Mutating an antibody Fv against a CoA-binding domain-containing protein

The starting design is an antibody Fv that sits across loops and neighboring helices of its target, a CoA-binding domain-containing protein.

Target sequence: MRHDSTPEVIRELLTETKVWAVVGCSPEPARDSHRVAAFLQERGFRVIPVNPTVTGQILGEDCYPDLASIPATEGVEVVDIFRRSEHAGEYVDEAIAIGAKGVWLQLGVIDGAAVARAHAAGLSAVMDRCPAIELPRIVDV

Starting design: VH: QVQLVQSGAEVKKPGASVKVSCKAFGYTLAYYPLHWVRQAPGQGLEWVGWIFPLTGETNYAQKFQGRVTMTRDTSISTAYMELSRLRSDDTAVYYCARQDVADGVLEIWGQGTMVTVSS VL: DIQMTQSPSSVSASVGDRVTIACRASESIINDLNWYQQRPGKAPQLLIYAAKYLESGVPSRFSGSGSGTDFTLTINSLQPEDFATYYCQQNYSSHYTFGGGTKLEIK

This is the structural model for those sequences.
């Protein structure tokens, strides 16, 4: 079975899911976490921002302080992690705890041990990739 | 290994222009914003601006608006900063630094390029 | 642009001393404050990010604190290799700005 970052897992997460939580989503439009969240939103994904330093909304969506605070009825499927590698693992563990289908560690975010935990819990995992780069490669071909 | 390697030292006369290069190794230049930061001798760090190489979008500090141009050639993994109408107070080491996608931190720095402007 | 004010501009200290360096932002930057160490003739190196997290390989004698507008860097038992210049820098806005620096000199 697939373990991480294969073309099949990338396609699965990008074409068979709709609700993404973006951990580390910034309200600043020039930050990559904002640009990627906006990109996903423009492509019909529901984006739920997660950032403990933000109260109010980002991109018109209520921002939550952590994954556990998101109502289960929101149905988060993928957790997209904009946290440095040494902190990514805690958010992978939170994604497992809320029953997500997959985790997506952004460009430069690498935690093989956390990905192994995600796989052992039955989640799909993508590491060191960006959905704004990968999705056009799938749909624009 | 991720690294940034800059062009060599430059000596220029006032009124001239300089173009400093920054070549990326071990990662795809297009996907990470690249910042330029300068440091005059004995002085602090001064942010010049950034370029997002994928789109070519730039953002410059007010002080440099109209004199700085940041460009890139992603086919050779190289970014450039050009500063025109040089003055003696533009004498500085110019650094490129990569913005981390996750937190926007400047983790990876080039070795710096000394630009000396003297009559 | 967000102005970053560091104090003191320099400090003389001895090995084993505790040193604090202050950084103030002209408006709230929440916790988007980073600290860099620069040795003479070298590029800056990231020391602390998001106000309080140590970069990999940074000794635990370094700590950062603060939020909003007021931040501190603390070195709890100075070592000879800590004599360098320290800069705060905000990445809250798309225009990154640096403090003026604090030169830490051996007494």
């Amino acid at each position: 079975m697939r373990h991480d970052s294969t073309p099949e897992v990338i396609r699965e997460l990008l074409t068979e899911t709709k609700v993404w939580a973006v951990v580390g989503c910034s309200p600043e439009p020039a930050r990559d976490s904002h640009r990627v969240a906006a990109f996903l939103q423009e492509r019909g994904f529901r984006v739920i921002p997660v950032n403990p330093t933000v109260t109010g909304q980002i991109l018109g969506e209520d921002c939550y302080p952590d994954l556990a605070s998101i109502p289960a009825t929101e149905g988060v499927e993928v957790v997209d992690i904009f946290r440095r590698s040494e902190h990514a693992g805690e958010y992978v563990d939170e994604a497992i705890a809320i029953g997500a289908k997959g985790v997506w560690l952004q460009l430069g975010v690498i935690d093989g041990a956390a990905v192994a935990r995600a796989h052992a819990a039955g989640l799909s995992a993508v590491m060191d990739r960006c959905p704004a780069i990968e999705l056009p490669r799938i749909v624009d071909v | 290994q991720v690294q940034l390697v800059q062009s060599g030292a430059e000596v220029k006369k006032p009124g001239a222009s300089v173009k400093v290069s920054c070549k990326a190794f071990g990662y795809t230049l297009a996907y990470y914003p690249l910042h330029w930061v300068r440091q005059a001798p004995g002085q602090g760090l001064e942010w010049v601006g950034w370029i997002f190489p994928l789109t070519g979008e730039t953002n410059y500090a007010q002080k440099f608006q109209g004199r700085v141009t940041m460009t890139r050639d992603t086919s050779i993994s190289t970014a450039y900063m050009e500063l025109s109408r040089l003055r003696s107070d533009d004498t500085a080491v110019y650094y490129c630094a990569r913005q981390d996608v996750a937190d926007g931190v400047l983790e990876i720095w080039g070795q710096g390029t000394m630009v000396t402007v003297s009559s | 642009d967000i102005q970053m004010t560091q104090s003191p501009s320099s400090v003389s200290a001895s090995v084993g001393d505790r040193v604090t360096i202050a950084c103030r932002a002209s408006e709230s930057i929440i916790n988007d404050l980073n600290w860099y160490q620069q040795r003479p003739g070298k590029a800056p190196q990231l020391l602390i990010y998001a106000a309080k997290y140590l970069e990999s390989g940074v000794p635990s004698r370094f700590s950062g604190s603060g939020s909003g507008t007021d931040f501190t860097l603390t070195i709890n038992s100075l070592q000879p290799e800590d004599f360098a210049t320290y800069y705060c820098q905000q990445n809250y806005s798309s225009h990154y700005t640096f403090g003026g620096g604090t030169k830490l000199e051996i007494k």

Heavy-chain CDR3 lies against target Arg31, Asp32, Phe82, Arg83, Arg84 and Leu107, while the light chain reaches target Thr53, Arg84, Glu86 and His87. Numbering is sequential along each chain. All structures and binding effects here are a model's predictions, not measurements. Each round mutates the parent sequence, the best design so far.

Round 1. Light-chain Tyr53 rests on target His87, and light-chain Asn91 grazes target Arg31. Can you tell whether Tyr53Gln with Asn91Tyr compromises binding?

Result: Yes, predicted binding is severely compromised. The model finds no reliable pose, so contacts cannot explain the loss.

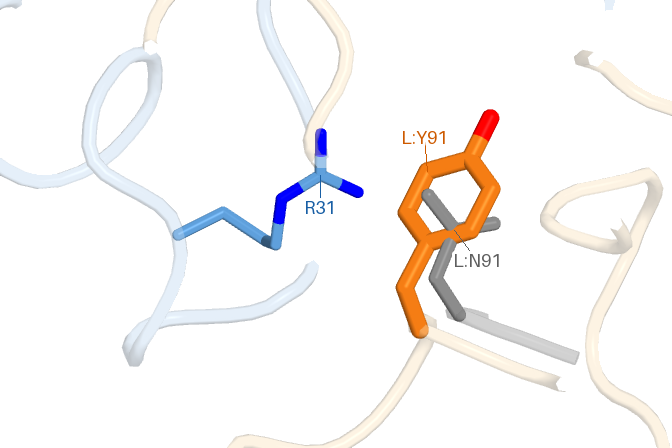
Light-chain Asn91Tyr near target Arg31, with the old side chain gray, the new one orange and the target blue. In every panel, a dashed line is a polar contact in that particular model; the text goes by what most predictions agree on, which may be fewer bonds.

Round 2. Heavy-chain Pro33 touches target Asp32, and heavy-chain Ala102 fits against target Phe82, Arg83 and Arg84. Do Pro33His and Ala102Met make a weaker binder?

Result: Yes, it is predicted to be weaker. The histidine meets target Arg35 instead, and the methionine adds target Val109. However, heavy-chain Val101 leaves target Leu107, and heavy-chain Glu107 loses its salt bridge to target Arg84. The added bulk may displace CDR3.

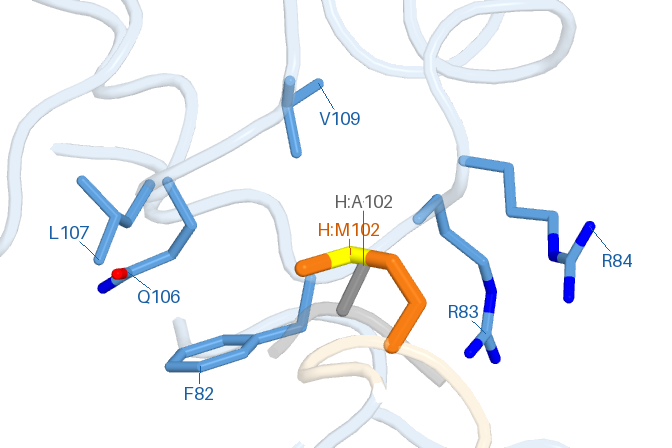
Heavy-chain Ala102Met among target Phe82, Arg83, Arg84 and Val109.

Round 3. Heavy-chain Glu57 forms a salt bridge with target Arg35, and light-chain Tyr92 brushes target Glu28. Does Glu57Tyr with Tyr92Lys improve binding, or is it a liability?

Result: It is a large predicted liability. The new tyrosine finds no lasting contact, and the lysine only skims target Glu28. Losing the charge pair is the likely cause, though neither mutation is tested alone.

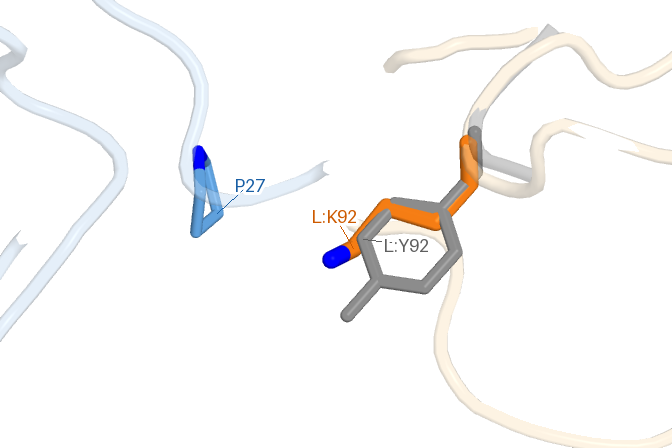
Light-chain Tyr92Lys near target Pro27.

Round 4. Heavy-chain Tyr32 hydrogen-bonds to the backbone of target Gly108. Does Tyr32Met compromise binding?

Result: Yes, modelled binding falls sharply. Methionine has no hydroxyl for that bond and hardly reaches target Leu107, which also loses its packing with heavy-chain Tyr31 and Val101. The tyrosine probably anchors its neighbors over this hydrophobic spot.

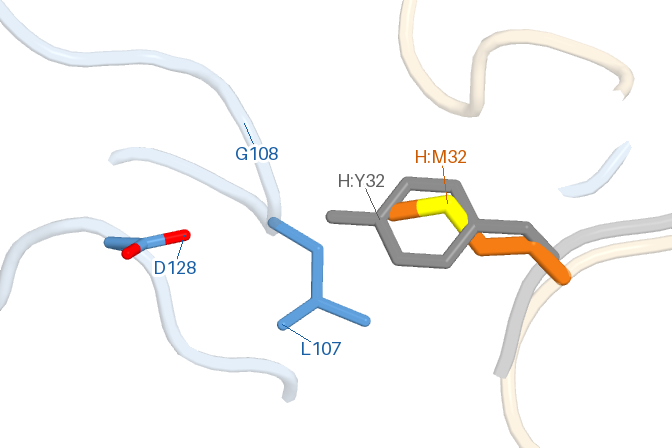
Heavy-chain Tyr32Met beside target Leu107, Gly108 and Asp128.

Round 5. Light-chain Ile30 leans on target Thr53. Does Ile30Gln make the Fv a weaker binder?

Result: No, predicted binding is about the same, and the parent sequence stays. Glutamine hydrogen-bonds to the backbone of target Thr53, apparently an even trade for the packing.

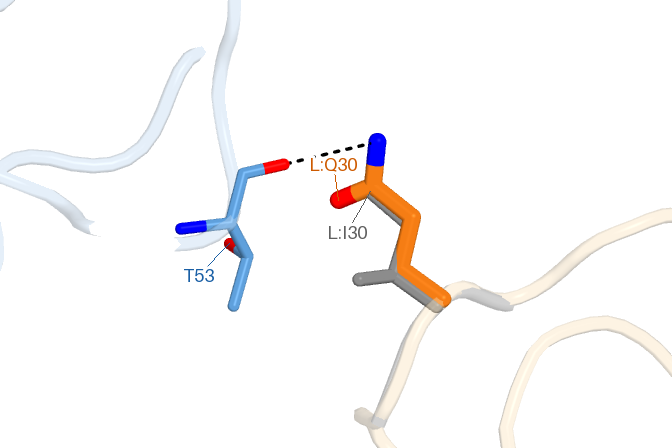
Light-chain Ile30Gln beside target Thr53.

Round 6. Heavy-chain Gln99 makes only glancing contact with target Arg31 and Asp32. Is Gln99Arg an improvement or a liability?

Result: It improves predicted binding and enters the parent sequence. Arginine forms a salt bridge with target Asp32, likely because it brings both reach and a complementary charge. Nearby packing shifts, with heavy-chain Leu54 meeting target Ile133 and heavy-chain Val101 trading target Phe82 for Gln106.

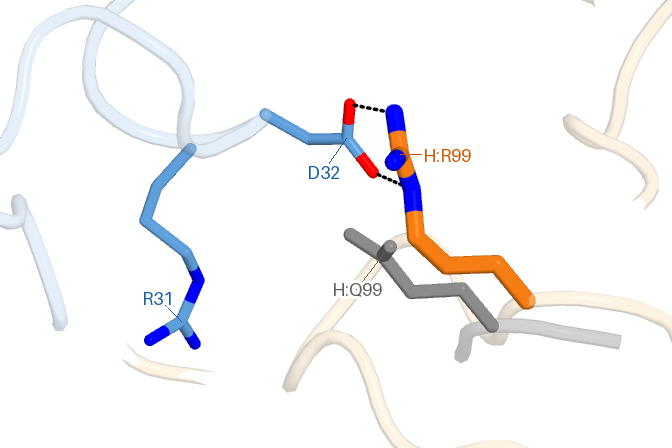
Heavy-chain Gln99Arg with target Arg31 and Asp32.

Round 7. Light-chain Asp32 forms a salt bridge with target Arg31. Light-chain Tyr49, in the framework, lies against target Arg84 and hydrogen-bonds to target Glu86 and His87. Would you say Asp32Leu with Tyr49Ala compromises binding?

Result: Yes, computed binding is far worse. Leucine scarcely touches target Arg31, and alanine holds no steady contact. Neither side chain can replace the polar bonds, so both may contribute.

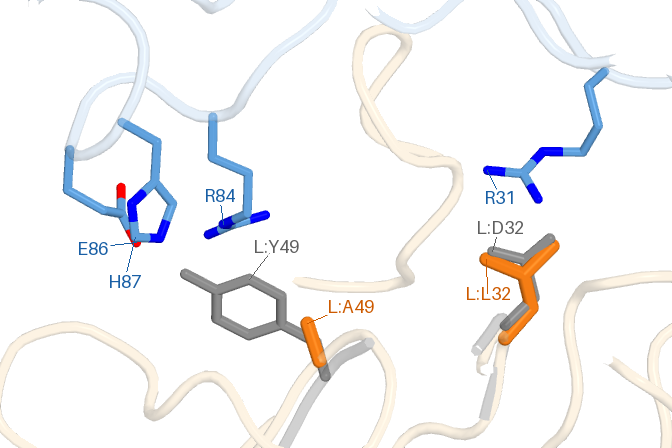
Light-chain Tyr49Ala and Asp32Leu with target Arg31, Arg84, Glu86 and His87.

Round 8. Heavy-chain Tyr32 bonds to the target Gly108 backbone, and light-chain Ser94 just reaches target Ala30. Do Tyr32Asn and Ser94Thr make a weaker binder?

Result: Yes, weaker in the model. Threonine settles against target Ala30, but asparagine makes no stable contact. Although polar, it is probably too short to stand in for tyrosine.

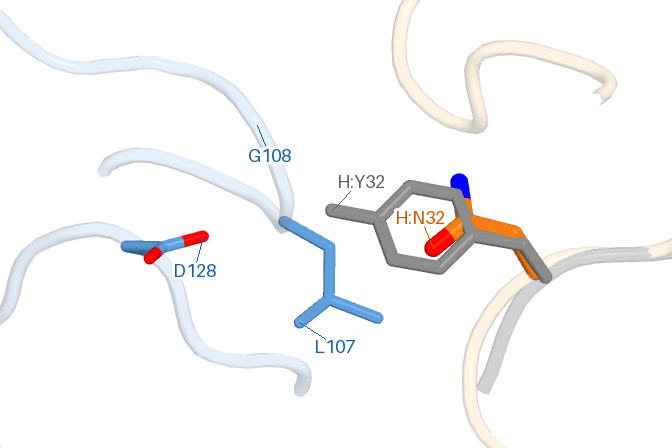
Heavy-chain Tyr32Asn near target Leu107, Gly108 and Asp128.

Round 9. Heavy-chain Val101 nestles among target Asp32, Gln106 and Leu107, while light-chain Ile30 now only grazes target Thr53. Does Val101Ser with Ile30Tyr improve binding, or is it a liability?

Result: It is a predicted liability. Serine still touches target Asp32 and hydrogen-bonds to the target Leu107 backbone, while the tyrosine remains marginal. The new bond seemingly does not repay the lost hydrophobic packing.

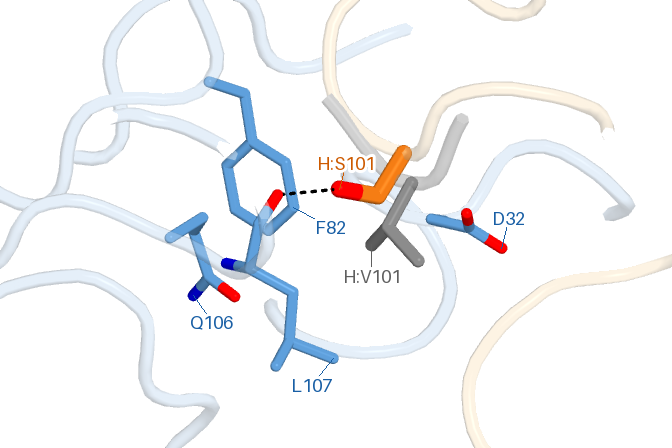
Heavy-chain Val101Ser among target Asp32, Phe82, Gln106 and Leu107.

Round 10. Heavy-chain Asp103 makes a backbone hydrogen bond to target Arg31 and lies against target Arg84, forming a salt bridge. Light-chain Leu54 has no steady contact. Do Asp103Glu and Leu54Val compromise binding?

Result: They don't; they strengthen predicted binding, and both are carried forward. Glutamate keeps the backbone bond and packing but moves the salt bridge to target Arg83, while valine brushes target Glu86. The longer acid may fit these arginines better, though its effect is not isolated.

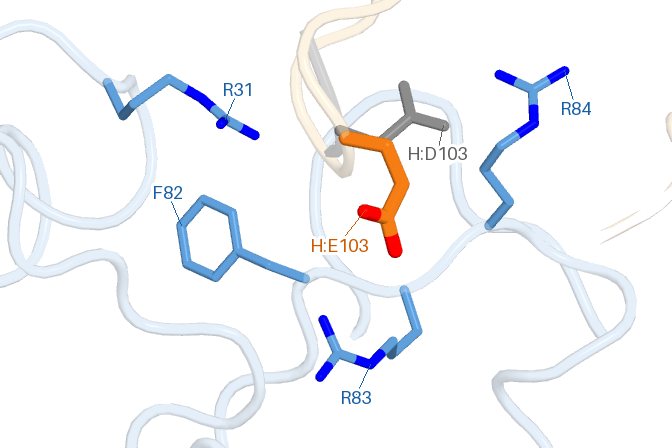
Heavy-chain Asp103Glu with target Arg31, Phe82, Arg83 and Arg84.

Round 11. Heavy-chain Glu57 pairs with target Arg35, and heavy-chain Ala102 sits against target Phe82 and Arg83. Do Glu57Val and Ala102Lys weaken the binder?

Result: Yes, it is predicted to be far weaker. There is no trustworthy pose to inspect, but removing an acid and adding a long, positive side chain plausibly suits this arginine-rich site poorly.

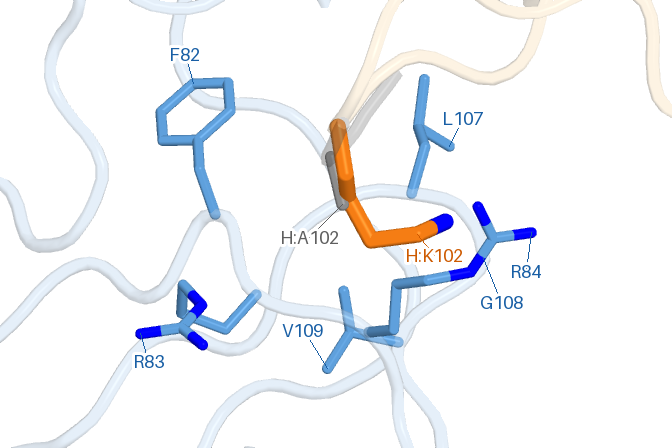
Heavy-chain Ala102Lys near target Phe82, Arg83, Arg84 and Leu107.

Round 12. Heavy-chain Phe52 has no lasting target contact, and light-chain Asp32 pairs with target Arg31. Do Phe52Leu and Asp32Glu improve binding, or are they a liability?

Result: They improve modelled binding and join the parent sequence. Leucine rests on target Arg35, and glutamate preserves the salt bridge. Heavy-chain Pro33 regains target Asp32, and heavy-chain Glu103 adds packing on target Arg83 and a hydrogen bond to the target Arg84 backbone. Either mutation may help the loops sit more snugly.

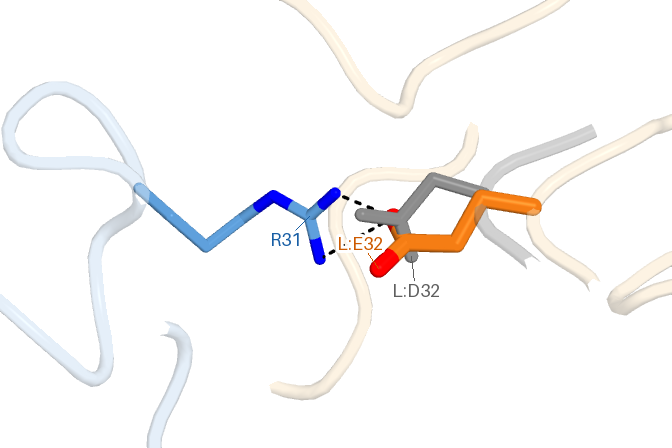
Light-chain Asp32Glu beside target Arg31.

Round 13. Heavy-chain Glu57 has its salt bridge to target Arg35, and heavy-chain Val105 skims target Arg84. Can you tell whether Glu57Lys with Val105Ala compromises binding?

Result: Yes, expected binding drops steeply. Neither new residue holds a contact, and heavy-chain Arg99 now lies close to the like-charged target Arg35. The charge reversal probably replaces attraction with repulsion.

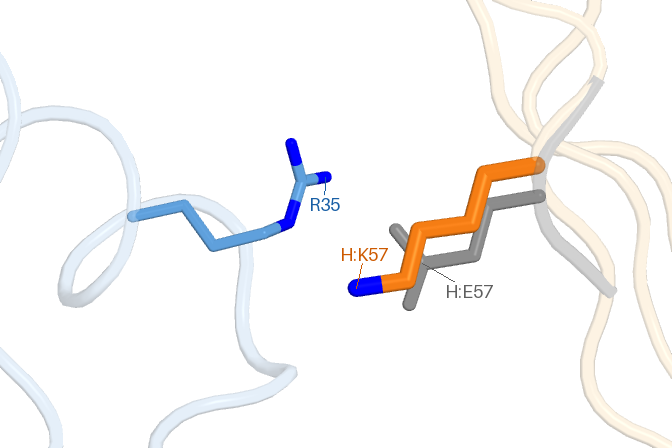
Heavy-chain Glu57Lys near target Arg35.

Round 14. Light-chain Glu32 pairs with target Arg31, and light-chain Tyr53 rests on target His87. Do Glu32Tyr and Tyr53Phe make a weaker binder?

Result: Yes, predicted binding is weaker. Phenylalanine keeps the contact with target His87, while the new tyrosine lies against target Arg31 without a charge to offer. The lost salt bridge is the likelier cause, and heavy-chain Pro33 and Glu103 also shed contacts.

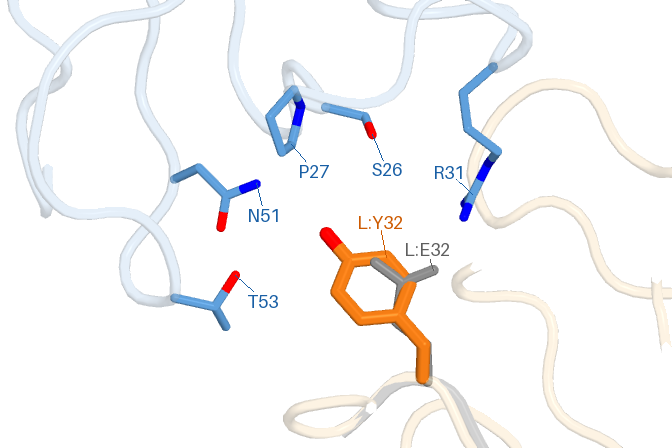
Light-chain Glu32Tyr with target Pro27, Arg31, Asn51 and Thr53.

Round 15. Heavy-chain Glu57 pairs with target Arg35, and heavy-chain Val101 fits against target Asp32, Phe82 and Leu107. Is Glu57Ser with Val101Gly an improvement or a liability?

Result: It is a major liability in the model. Serine has no steady partner, heavy-chain Leu52 leaves target Arg35, and glycine makes only a backbone-to-backbone hydrogen bond with target Leu107. New contacts from heavy-chain Tyr32 to target Gly108 and Asp128 apparently cannot offset the missing charge and packing.

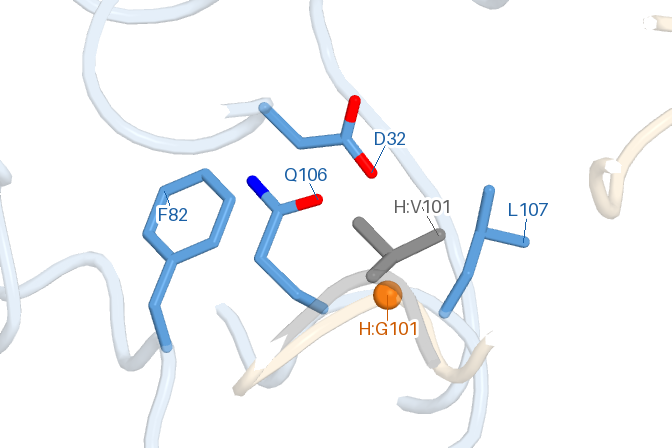
Heavy-chain Val101Gly among target Asp32, Phe82, Gln106 and Leu107.

The best design comes from round 12 and is predicted, with a confidently modelled interface, to bind far better than the start. It carries heavy-chain Phe52Leu, Gln99Arg and Asp103Glu, plus light-chain Asp32Glu and Leu54Val.

Final design: VH: QVQLVQSGAEVKKPGASVKVSCKAFGYTLAYYPLHWVRQAPGQGLEWVGWILPLTGETNYAQKFQGRVTMTRDTSISTAYMELSRLRSDDTAVYYCARRDVAEGVLEIWGQGTMVTVSS VL: DIQMTQSPSSVSASVGDRVTIACRASESIINELNWYQQRPGKAPQLLIYAAKYVESGVPSRFSGSGSGTDFTLTINSLQPEDFATYYCQQNYSSHYTFGGGTKLEIK

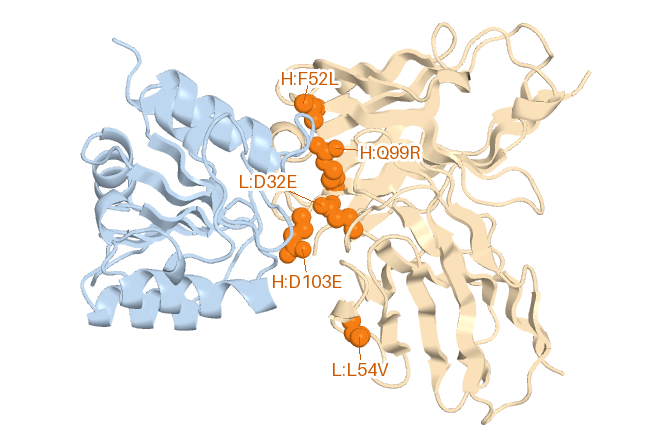
The final complex, with the target pale blue, the binder pale orange and side chains that differ from the start as orange spheres.

The predictions favor acids facing this target's arginines: heavy-chain Glu57 at target Arg35, light-chain Glu32 at target Arg31, and heavy-chain Asp100, Glu103 and Glu107 with light-chain Glu55 around target Arg83 and Arg84. Positive charge is favored at heavy-chain Arg99, opposite target Asp32, the only gain traced to a single mutation.

They also favor heavy-chain Tyr32 reaching the target Gly108 backbone, compact nonpolar heavy-chain Val101 and Ala102 over target Phe82 and Leu107, and probably heavy-chain Leu52 at target Arg35 and light-chain Tyr49 by target Glu86 and His87. Light-chain position 30 tolerates glutamine.

The changes to avoid, judging mostly from paired mutations, are removing the acid at heavy-chain 57 or light-chain 32, replacing heavy-chain Tyr32 or light-chain Tyr49, shrinking heavy-chain Val101 and enlarging heavy-chain Ala102.